# Editing an antibody Fv against a copper binding protein

The target was a copper binding protein from Candidatus Ishikawaella capsulata, or possibly one domain of it.

Target sequence: MAYLTKEIYLMEVQSAIIVWCTVPDQATAEMLAKETLKEKITTCVTILPHVKSIYLWENNIVTSDELQMLFKGNACHQQELFKLIKKLHPYKLPEIFSILIDSGEAKYLTWLY

Starting Fv: VH: EVQLVESGGGLVQPGGSLRLSCAASGFTFSNKDMHWVRQAPGKGLEWVGLIDPSDGSTIYDPKFQDRATISADNSKNTAYLQMNSLRAEDTAVYYCARYRAVSLDYWGQGTLVTVSS VL: DIQMTQSPSSLSASVGDRVTITCRASRDISNYLNWYQQKPGKAPKVLIYYAKKLEEGVPSRFSGSGSGTDYTLTISSLQPEDFATYYCLQNKDDPLTFGQGTKVEIK

Structure prediction before any mutation:
């Protein structure tokens, strides 16, 4: 007797993600947060001010002052969220990637969905 | 494909009323603000107001506040503009437009309202 | 209310010319400025949003610049299909307000 429990479980399990994206200034951060929340493709946006990005560029170490955005919500909106962030972002190659939320407090995750 | 189609324009006498419709298709209507913009013949664009169909909240240009009412019916994907106490200077093409991603990105073709005696 | 002053009100130009149109807001609008093109008998069409972002499908000869209160639309090499009226719109604060328009005519 074959169980389909894992397939049913995967089809019914909602997943939460955090999309990471850096922005150059507060006005951009607030604009992105408001527009993505308005489309209901993210539930909560956290803005970490005063971060530094340090990286190699043409063999030089470059430091940029930025803000880090965390877009938290249902994974089913991931592609729409990437597309909207890219549409609105001032950079040609913005930092946009997602991290799966492995686990969390149950009522909080239900609210994110 | 996104479409907005205005209707309900026509000839109205001064002091009369009119209800314009904006039928929307090709997108999730309930989560996009819908705006009304008008243009008198040979003149520029003039913002009338907006509605958020998700909660029915509205914002108007103050010069229309007392005689314009914007509403929406989510079951019909339709926004409405009711104008009362019409005057000759209300003669215009009335457009509806969708707000998305910091712009009015799609507009209908407009419906002409002519106010004359 | 934020007042938008658009200039010029009209201009004549030839195909291939570089055209610039300016809008000045009565106070800071923080890049909440859009540019629209309108041809006779047609609805406006968005060209530029958030001051500098080009709408999908709009030719790259169109560009937006500026910040704060002063914004510019540039057409780098005017084409026959670009003869139209252009409007700026601020959407920083309600009520939304348009500039009075700039008619671009063939010389």
């Amino acid at each position: 007797m074959a169980y389909l429990t894992k397939e049913i479980y995967l089809m019914e399990v909602q997943s939460a993600i955090i999309v990471w994206c850096t922005v150059p200034d507060q006005a951009t951060a607030e604009m992105l947060a408001k527009e993505t929340l308005k489309e209901k493709i993210t539930t909560c946006v956290t803005i970490l001010p005063h971060v530094k990005s340090i990286y190699l560029w043409e063999n030089n170490i470059v430091t940029s002052d930025e803000l880090q955005m965390l877009f938290k919500g249902n994974a089913c909106h991931q592609q729409e969220l990437f597309k909207l962030i890219k549409k609105l972002h001032p950079y040609k190659l913005p930092e946009i990637f997602s991290i799966l939320i492995d686990s969390g407090e149950a009522k909080y995750l239900t609210w994110l969905y | 494909e996104v479409q907005l189609v205005e209707s309900g324009g026509g000839l109205v006498q001064p002091g009369g009323s009119l209800r314009l419709s904006c039928a929307a298709s090709g997108f999730t209507f309930s989560n996009k603000d819908m705006h009304w913009v008008r243009q008198a013949p040979g003149k520029g664009l003039e913002w009338v107001g907006l509605i958020d169909p998700s909660d029915g909240s509205t914002i108007y240009d103050p010069k229309f506040q007392d005689r314009a009412t914007i509403s929406a019916d989510n079951s019909k994907n339709t926004a409405y503009l009711q104008m009362n106490s019409l005057r000759a200077e209300d003669t215009a093409v009335y457009y509806c437009a969708r707000y998305r991603a910091v712009s009015l990105d799609y507009w209908g073709q407009g419906t002409l309202v002519t106010v004359s005696s | 209310d934020i007042q938008m002053t658009q200039s010029p009100s009209s201009l004549s130009a030839s195909v291939g010319d570089r055209v610039t149109i300016t809008c000045r807001a009565s106070r800071d609008i923080s890049n909440y400025l859009n540019w629209y093109q309108q041809k006779p008998g047609k609805a406006p069409k968005v060209l530029i949003y958030y001051a500098k972002k080009l709408e999908e499908g709009v030719p790259s000869r169109f560009s937006g610049s500026g910040s704060g209160t002063d914004y510019t639309l540039t057409i780098s090499s005017l084409q026959p299909e670009d003869f139209a009226t252009y409007y700026c719109l601020q959407n920083k604060d309600d009520p939304l307000t348009f500039g009075q328009g700039t008619k671009v005519e063939i010389k």

The site spanned two helical stretches and their adjoining loops, where lysines and glutamates surrounded the nonpolar Met31, Leu84 and Leu88. All structures and binding outcomes here were estimated by computation, and none was measured.

Binder residues carry H: or L: for the heavy or light chain, target residues have no prefix, and numbering is sequential along each chain. Each round edited the template, the best design up to that point.

## Round 1: H:N31D + H:Y99S + H:V102M + L:Y50L

H:Asn31 hydrogen-bonded to the Glu39 backbone and lay against Lys40, while H:Tyr99 bonded to Glu35 and rested on Lys38. H:Val102 touched Met31, Glu35 and Leu88, and L:Tyr50 touched Met31. Predicted binding under these edits was greatly impaired. No reliable pose emerged; losing both tyrosine rings may have mattered, but no edit was isolated.

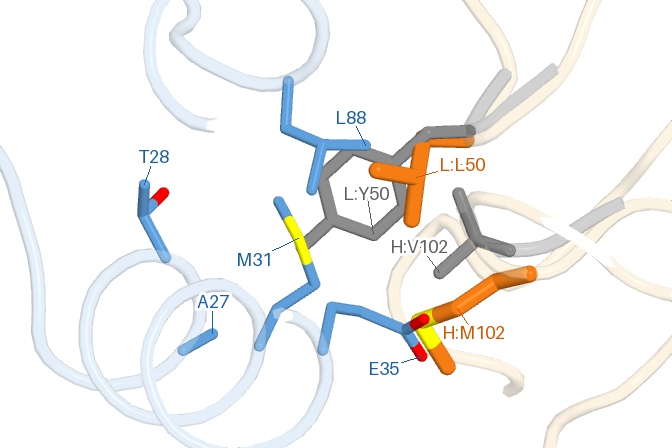
H:V102M and L:Y50L near Met31, Glu35 and Leu88, overlaid on the template's pose, with old side chains gray, new ones orange and target residues blue. Throughout, dashed lines are the polar contacts of just the one model drawn; the text goes by what most predictions agree on, which may be fewer bonds.

## Round 2: H:N31K + H:V102T

This pair replaced the CDR-H1 asparagine beside Glu39 and Lys40 and the CDR-H3 valine on Met31, Glu35 and Leu88. The variant was expected to outperform the template and took its place.

H:Lys31 only grazed Lys38, Glu39 and His77. H:Thr102 gave up Leu88 but kept Met31 and Glu35, adding a backbone hydrogen bond to the latter. Threonine, shaped like valine but more polar, may have suited this half-charged patch, although either edit could have supplied the gain.

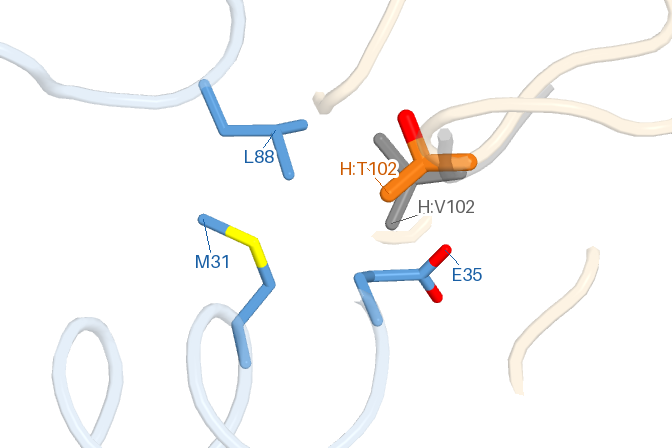
H:V102T beside Met31, Glu35 and Leu88.

## Round 3: L:K53E

L:Lys53 in CDR-L2 lay on Leu88 and hydrogen-bonded to the His89 backbone. The binder carrying glutamate there fell far below the template in predicted binding, with no credible pose. A carboxylate cannot donate a hydrogen bond and is a poor cover for leucine, which probably outweighed any attraction to nearby lysines.

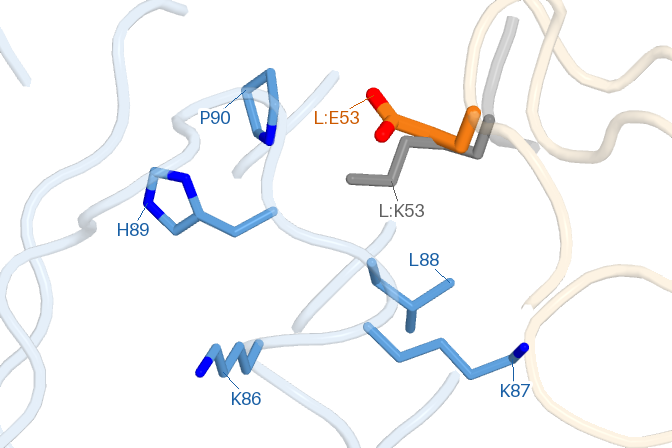
L:K53E near Leu88, His89 and Pro90.

## Round 4: H:R100P + H:T102E

H:Arg100 formed a salt bridge with Glu39 but also sat near the like-charged Lys87; H:Thr102 touched Met31 and Glu35. Modelled binding was severely impaired, and the pose became uncertain. Proline may have distorted CDR-H3, or the new glutamate may have been repelled by Glu35.

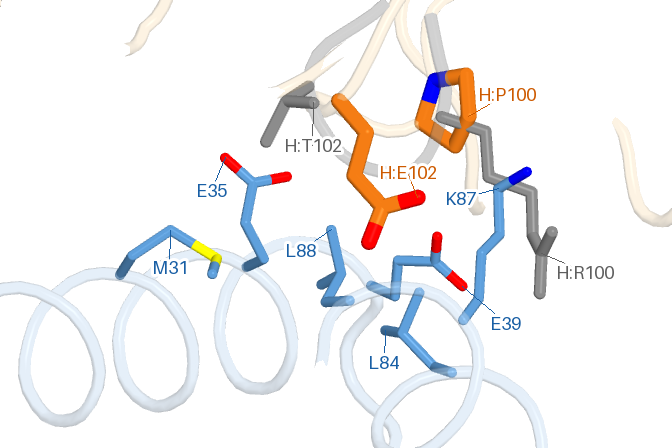
H:R100P and H:T102E near Glu35, Glu39 and Lys87, overlaid on the template's pose.

## Round 5: H:K31R + L:E55Y

H:Lys31 brushed Lys38, Glu39 and His77, and L:Glu55 made a salt bridge with Lys87. With both replaced, the template was predicted to be much the better binder. The pose shifted: H:Arg31 bonded to the Glu39 backbone, while L:Tyr55 scarcely reached Lys87. The lost charge pair was a plausible cause, though not tested alone.

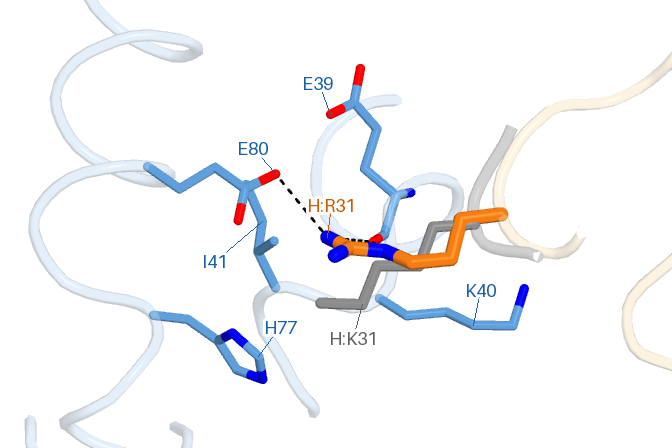
H:K31R near Glu39, His77 and Glu80.

## Round 6: H:A101Y

H:Ala101 in CDR-H3 nestled against Lys87 and Leu88. The tyrosine variant badly underperformed the template in computed binding and had no dependable pose. A space that fitted a methyl group probably could not take a ring.

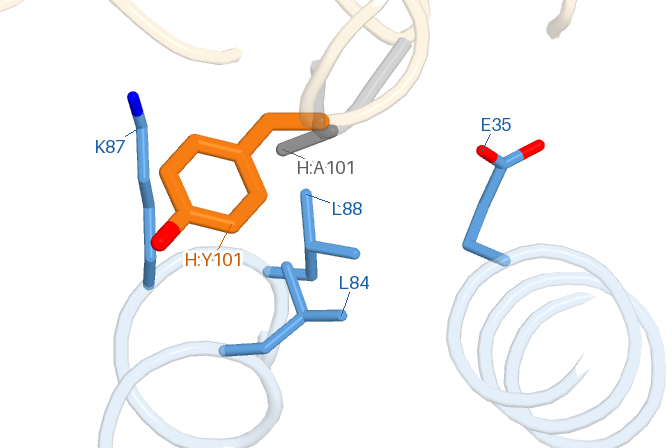
H:A101Y beside Lys87 and Leu88.

## Round 7: L:Y49L

The framework residue L:Tyr49 rested on Lys87 and Leu88 and hydrogen-bonded to the Lys87 backbone. Predicted binding was roughly preserved with leucine, and the template stayed. L:Leu49 made only glancing contact with both residues, while L:Lys53 gained packing against His89. The tyrosine's hydrogen bond thus seemed dispensable here.

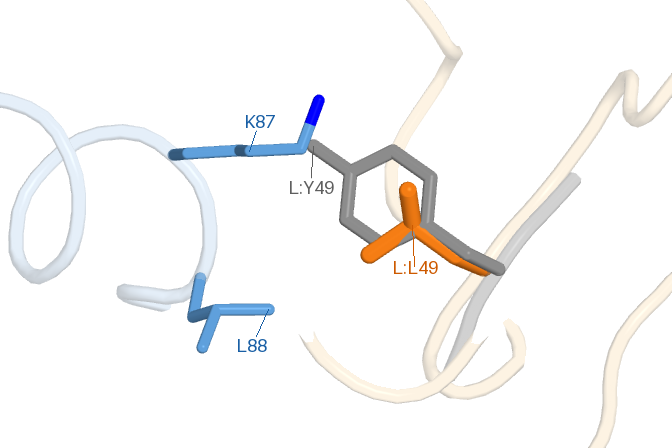
L:Y49L beside Lys87 and Leu88.

## Round 8: L:Y50P + L:K53R

L:Tyr50 covered Met31, and L:Lys53 engaged Leu88 and the His89 backbone. After these CDR-L2 edits, the template was expected to remain the better binder.

L:Pro50 touched Met31 and Leu88, L:Arg53 kept the His89 bond without the Leu88 contact, and the L:Leu54 backbone bonded to Lys87. However, H:Ala101 lost both Lys87 and Leu88, suggesting that light-chain gains came at the expense of CDR-H3 packing.

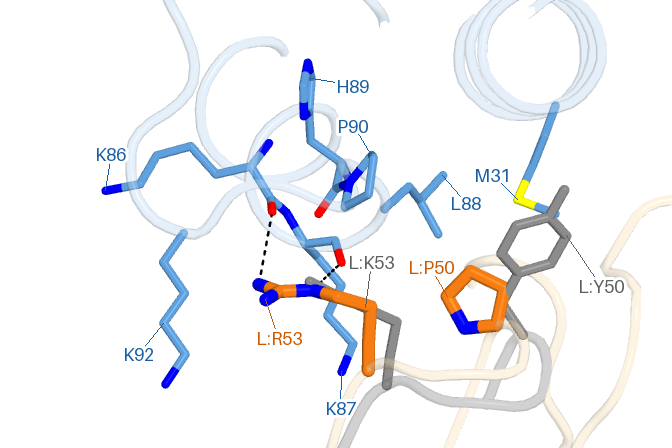
L:Y50P and L:K53R near Met31, Leu88 and His89.

## Round 9: H:Y99E + L:Y49Q

H:Tyr99 lay on Glu35 and Lys38, and L:Tyr49 on Lys87 and Leu88, each making a hydrogen bond. The variant trailed the template widely in predicted binding, and its placement was unresolved. Since L:Tyr49 had already proved replaceable by leucine, suspicion fell more on H:Glu99, which exchanged a partner of Glu35 for a like charge.

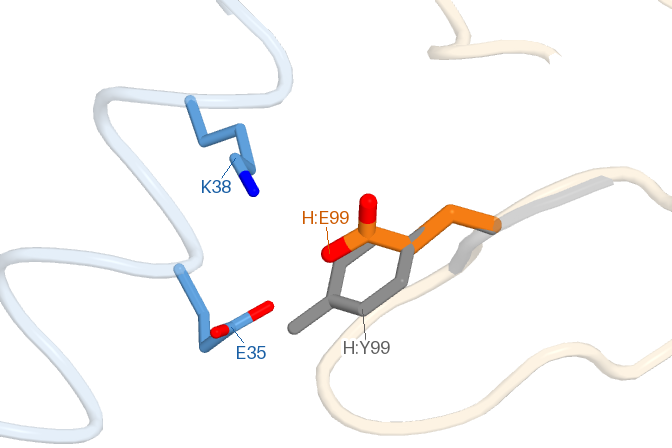
H:Y99E near Glu35 and Lys38, overlaid on the template's pose.

## Round 10: H:S54A + L:Y32N + L:Y49K + L:K53L

H:Ser54 hydrogen-bonded to Lys40, L:Tyr32 touched Met31, and L:Tyr49 and L:Lys53 shared Leu88 while bonding to the target backbone. Computed binding was heavily impaired, with no trustworthy pose. Three hydrogen-bonding groups changed at once and a lysine was introduced near Lys87, so the cause could not be assigned.

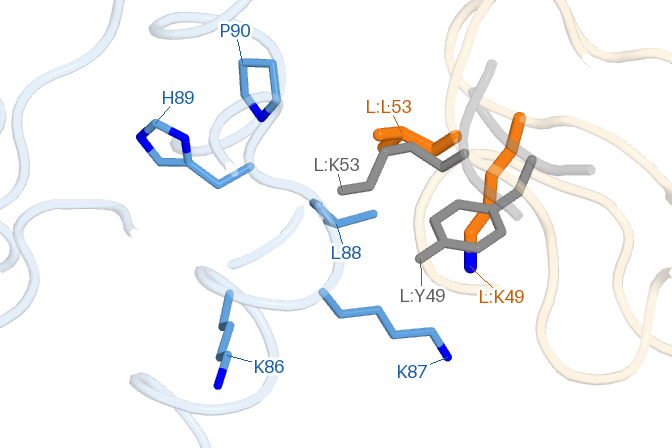
L:Y49K and L:K53L near Lys87, Leu88 and His89.

## Round 11: H:Y99V + L:Y49F

These edits replaced the tyrosine on Glu35 and Lys38 and the one on Lys87 and Leu88. The template was predicted to bind far better than the variant, which found no convincing pose. Phenylalanine removed only a hydroxyl whose bond had seemed dispensable, so the likelier cause was H:Val99, lacking both the reach and the hydrogen bond of tyrosine.

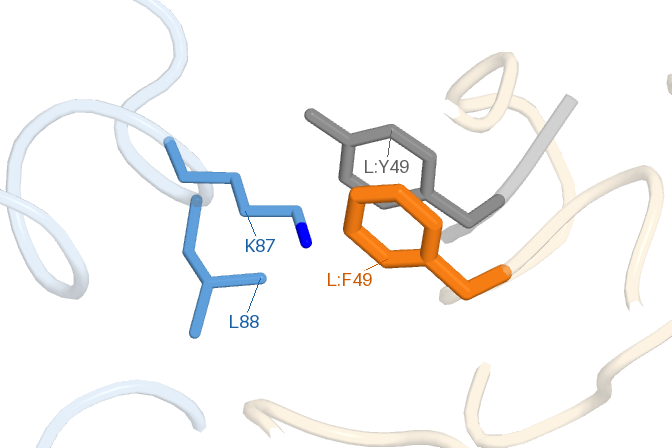
L:Y49F beside Lys87 and Leu88.

## Round 12: H:D33R + H:S54R + L:Y49T + L:Y50N

H:Asp33 formed a salt bridge with Lys38, and H:Ser54 bonded to Lys40. L:Tyr49 and L:Tyr50 covered Lys87, Leu88 and Met31. The edited binder was expected to underperform the template by a wide margin.

H:Arg54 paired with Glu39 and other salt bridges appeared, but H:Arg100 lost its own, and H:Arg33 sat near the like-charged Lys40. L:Thr49 had no stable contact, L:Asn50 had only faint ones, and the His89 bond vanished. New charge pairs apparently could not offset these losses.

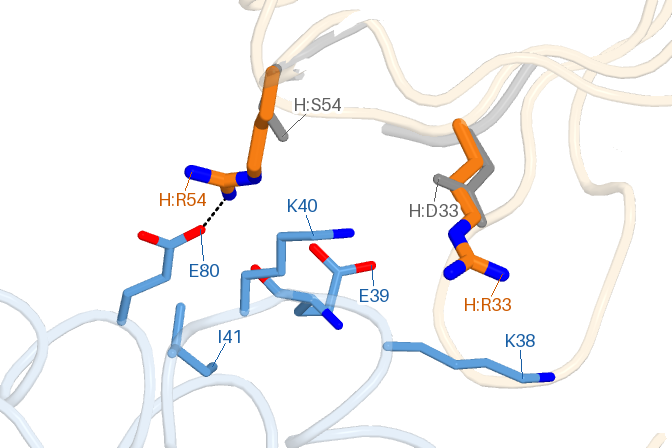
H:D33R and H:S54R near Lys38, Glu39 and Lys40, with the template overlaid on the new pose.

## Round 13: H:R100S + H:T102G + L:Y49F + L:Y50R

H:Arg100 paired with Glu39, H:Thr102 touched Met31 and Glu35, L:Tyr49 lay on Lys87 and Leu88, and L:Tyr50 lay on Met31. Binding was predicted to be strongly impaired.

H:Ser100 hydrogen-bonded to Glu39, and both new light-chain residues kept their packing partners. H:Gly102 retained only its backbone bond to Glu35, and H:Ala101 lost Leu88. Trimming CDR-H3 may have left the nonpolar patch poorly covered.

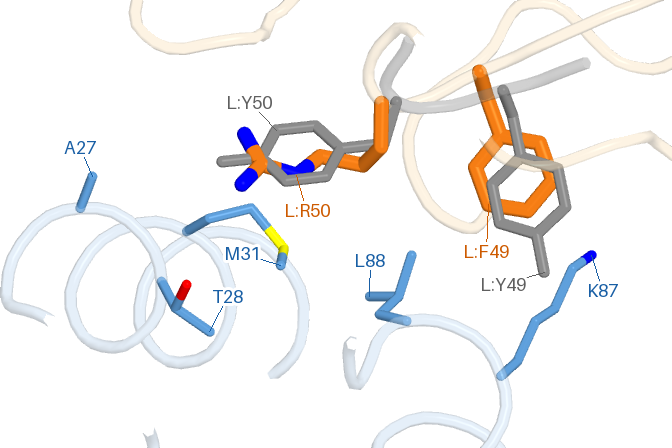
L:Y49F and L:Y50R near Met31, Lys87 and Leu88.

## Round 14: H:R100Y

H:Arg100 sat between the opposite charge of Glu39 and the like charge of Lys87. With tyrosine there, the variant was predicted to outperform the template, and it was carried forward.

H:Tyr100 packed against Glu39, Leu84 and Lys87. In CDR-H1, H:Lys31 gained a salt bridge with Glu80 and H:Lys32 settled against Glu39. The neutral ring probably relieved repulsion and covered more nonpolar surface, which more than repaid the lost salt bridge.

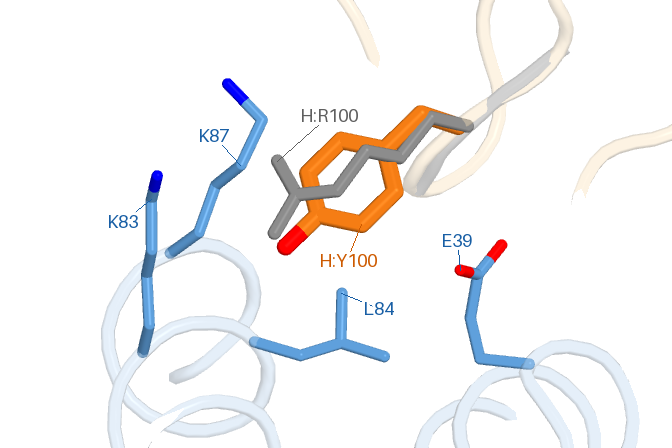
H:R100Y among Glu39, Leu84 and Lys87.

## Round 15: H:Y100V

H:Tyr100 spanned Glu39, Leu84 and Lys87. Its valine counterpart fell well short of the template in modelled binding. H:Val100 merely skimmed Glu39, and a new salt bridge from H:Lys32 to Glu80 did not compensate. Removing the positive charge was apparently insufficient without a side chain large enough to reach across.

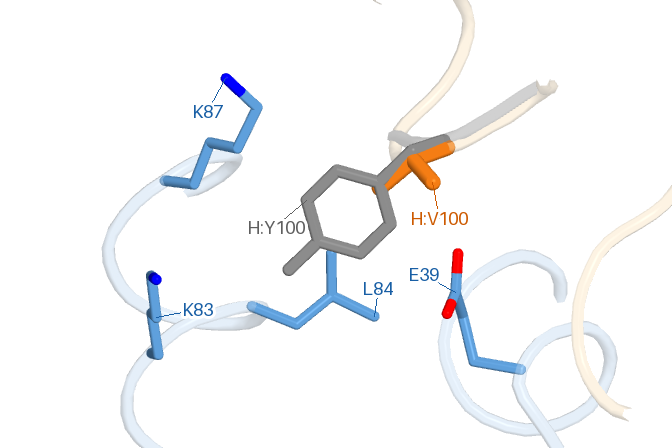
H:Y100V near Glu39, Leu84 and Lys87.

## Round 16: H:K32H + H:D33W + H:S54D + H:T102H

H:Lys32 and H:Asp33 made salt bridges with Glu39 and Lys38, H:Ser54 bonded to Lys40, and H:Thr102 touched Met31 and Glu35. Predicted binding was drastically impaired, leaving no well-defined pose. Removing two charge pairs and adding bulky rings could each have contributed.

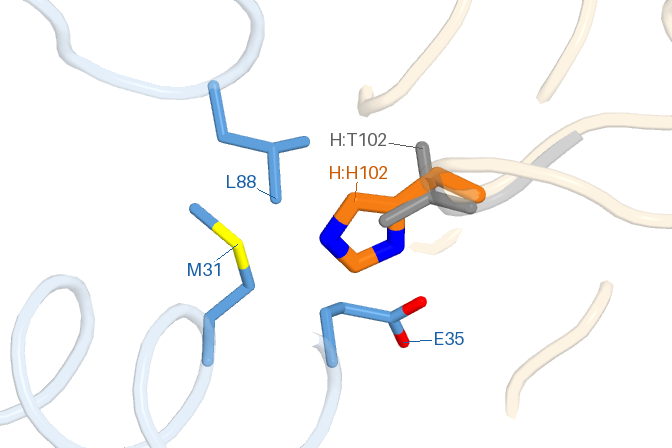
H:T102H near Met31, Glu35 and Leu88, overlaid on the template's pose.

## Round 17: L:S30D + L:L96Y

Neither L:Ser30 in CDR-L1 nor L:Leu96 in CDR-L3 had a lasting contact with the target. The variant was expected to roughly match the template as a binder, and the template was kept. The new residues also made no persistent contact, which probably explained the tolerance.

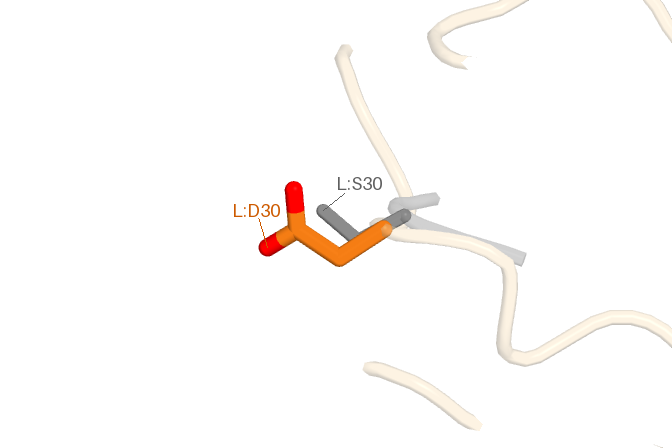
L:S30D, with no target residue close enough to be drawn.

## Round 18: H:S30T + H:D33E + L:K53F + L:N91T

H:Asp33 paired with Lys38, and L:Lys53 lay on Leu88 and bonded to the His89 backbone. H:Ser30 and L:Asn91 had no regular contacts. The binder carrying these edits surpassed the template in predicted binding and replaced it.

L:Phe53 packed on Leu88 and Pro90, and H:Lys31 gained Ile41. H:Thr30 and H:Glu33 only brushed Lys40 and Lys38 respectively, and L:Thr91 stayed clear. The Lys38 salt bridge and the hydrogen bonds to His89 and from H:Ser54 to Lys40 were lost. Added nonpolar packing was a plausible source of the gain, but no single edit could be credited.

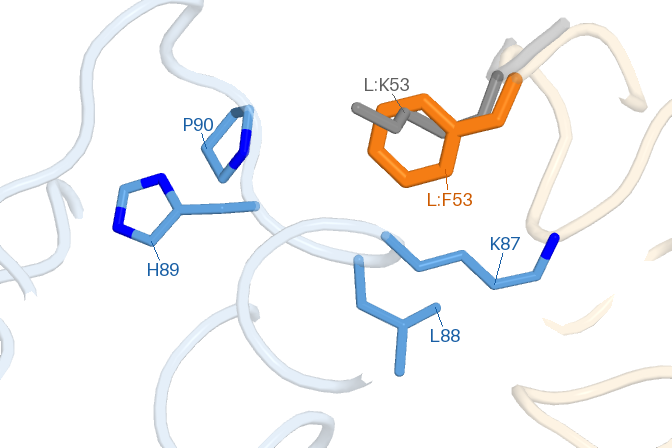
L:K53F beside Leu88, His89 and Pro90.

## The final design

The best design came from round 18 and carried H:S30T + H:N31K + H:D33E + H:R100Y + H:V102T + L:K53F + L:N91T. It had a confidently modelled interface and was predicted to bind far better than the starting Fv.

Final Fv: VH: EVQLVESGGGLVQPGGSLRLSCAASGFTFTKKEMHWVRQAPGKGLEWVGLIDPSDGSTIYDPKFQDRATISADNSKNTAYLQMNSLRAEDTAVYYCARYYATSLDYWGQGTLVTVSS VL: DIQMTQSPSSLSASVGDRVTITCRASRDISNYLNWYQQKPGKAPKVLIYYAKFLEEGVPSRFSGSGSGTDYTLTISSLQPEDFATYYCLQTKDDPLTFGQGTKVEIK

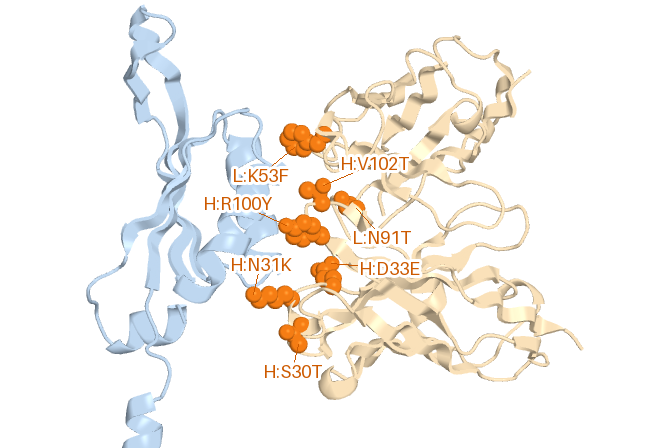
The final complex, with the target pale blue, the binder pale orange and the side chains that differ from the start as orange spheres.

## What the target wants from a binder

The predictions favored a closely fitted CDR-H3: H:Tyr99 on Glu35 and Lys38, a large neutral ring at H:100 across Glu39, Leu84 and Lys87, a small residue at H:101, and a compact threonine at H:102. The preferred light chain laid aromatic rings over the nonpolar surface, with L:Tyr32 and L:Tyr50 on Met31 and L:Phe53 on Leu88 and Pro90. L:49 accepted tyrosine or leucine.

Around this core, the favored design paired H:Lys31 with Glu80, H:Lys32 with Glu39, H:Asp52 with Lys40 and L:Glu55 with Lys87, although one like-charge approach remained between L:Lys92 and Lys34.

Single edits argued most clearly against a bulky ring at H:101, a short side chain at H:100 and a negative charge at L:53. With less certainty, combined edits argued against replacing H:Tyr99, placing acids beside Glu35, or trading ring packing for extra salt bridges.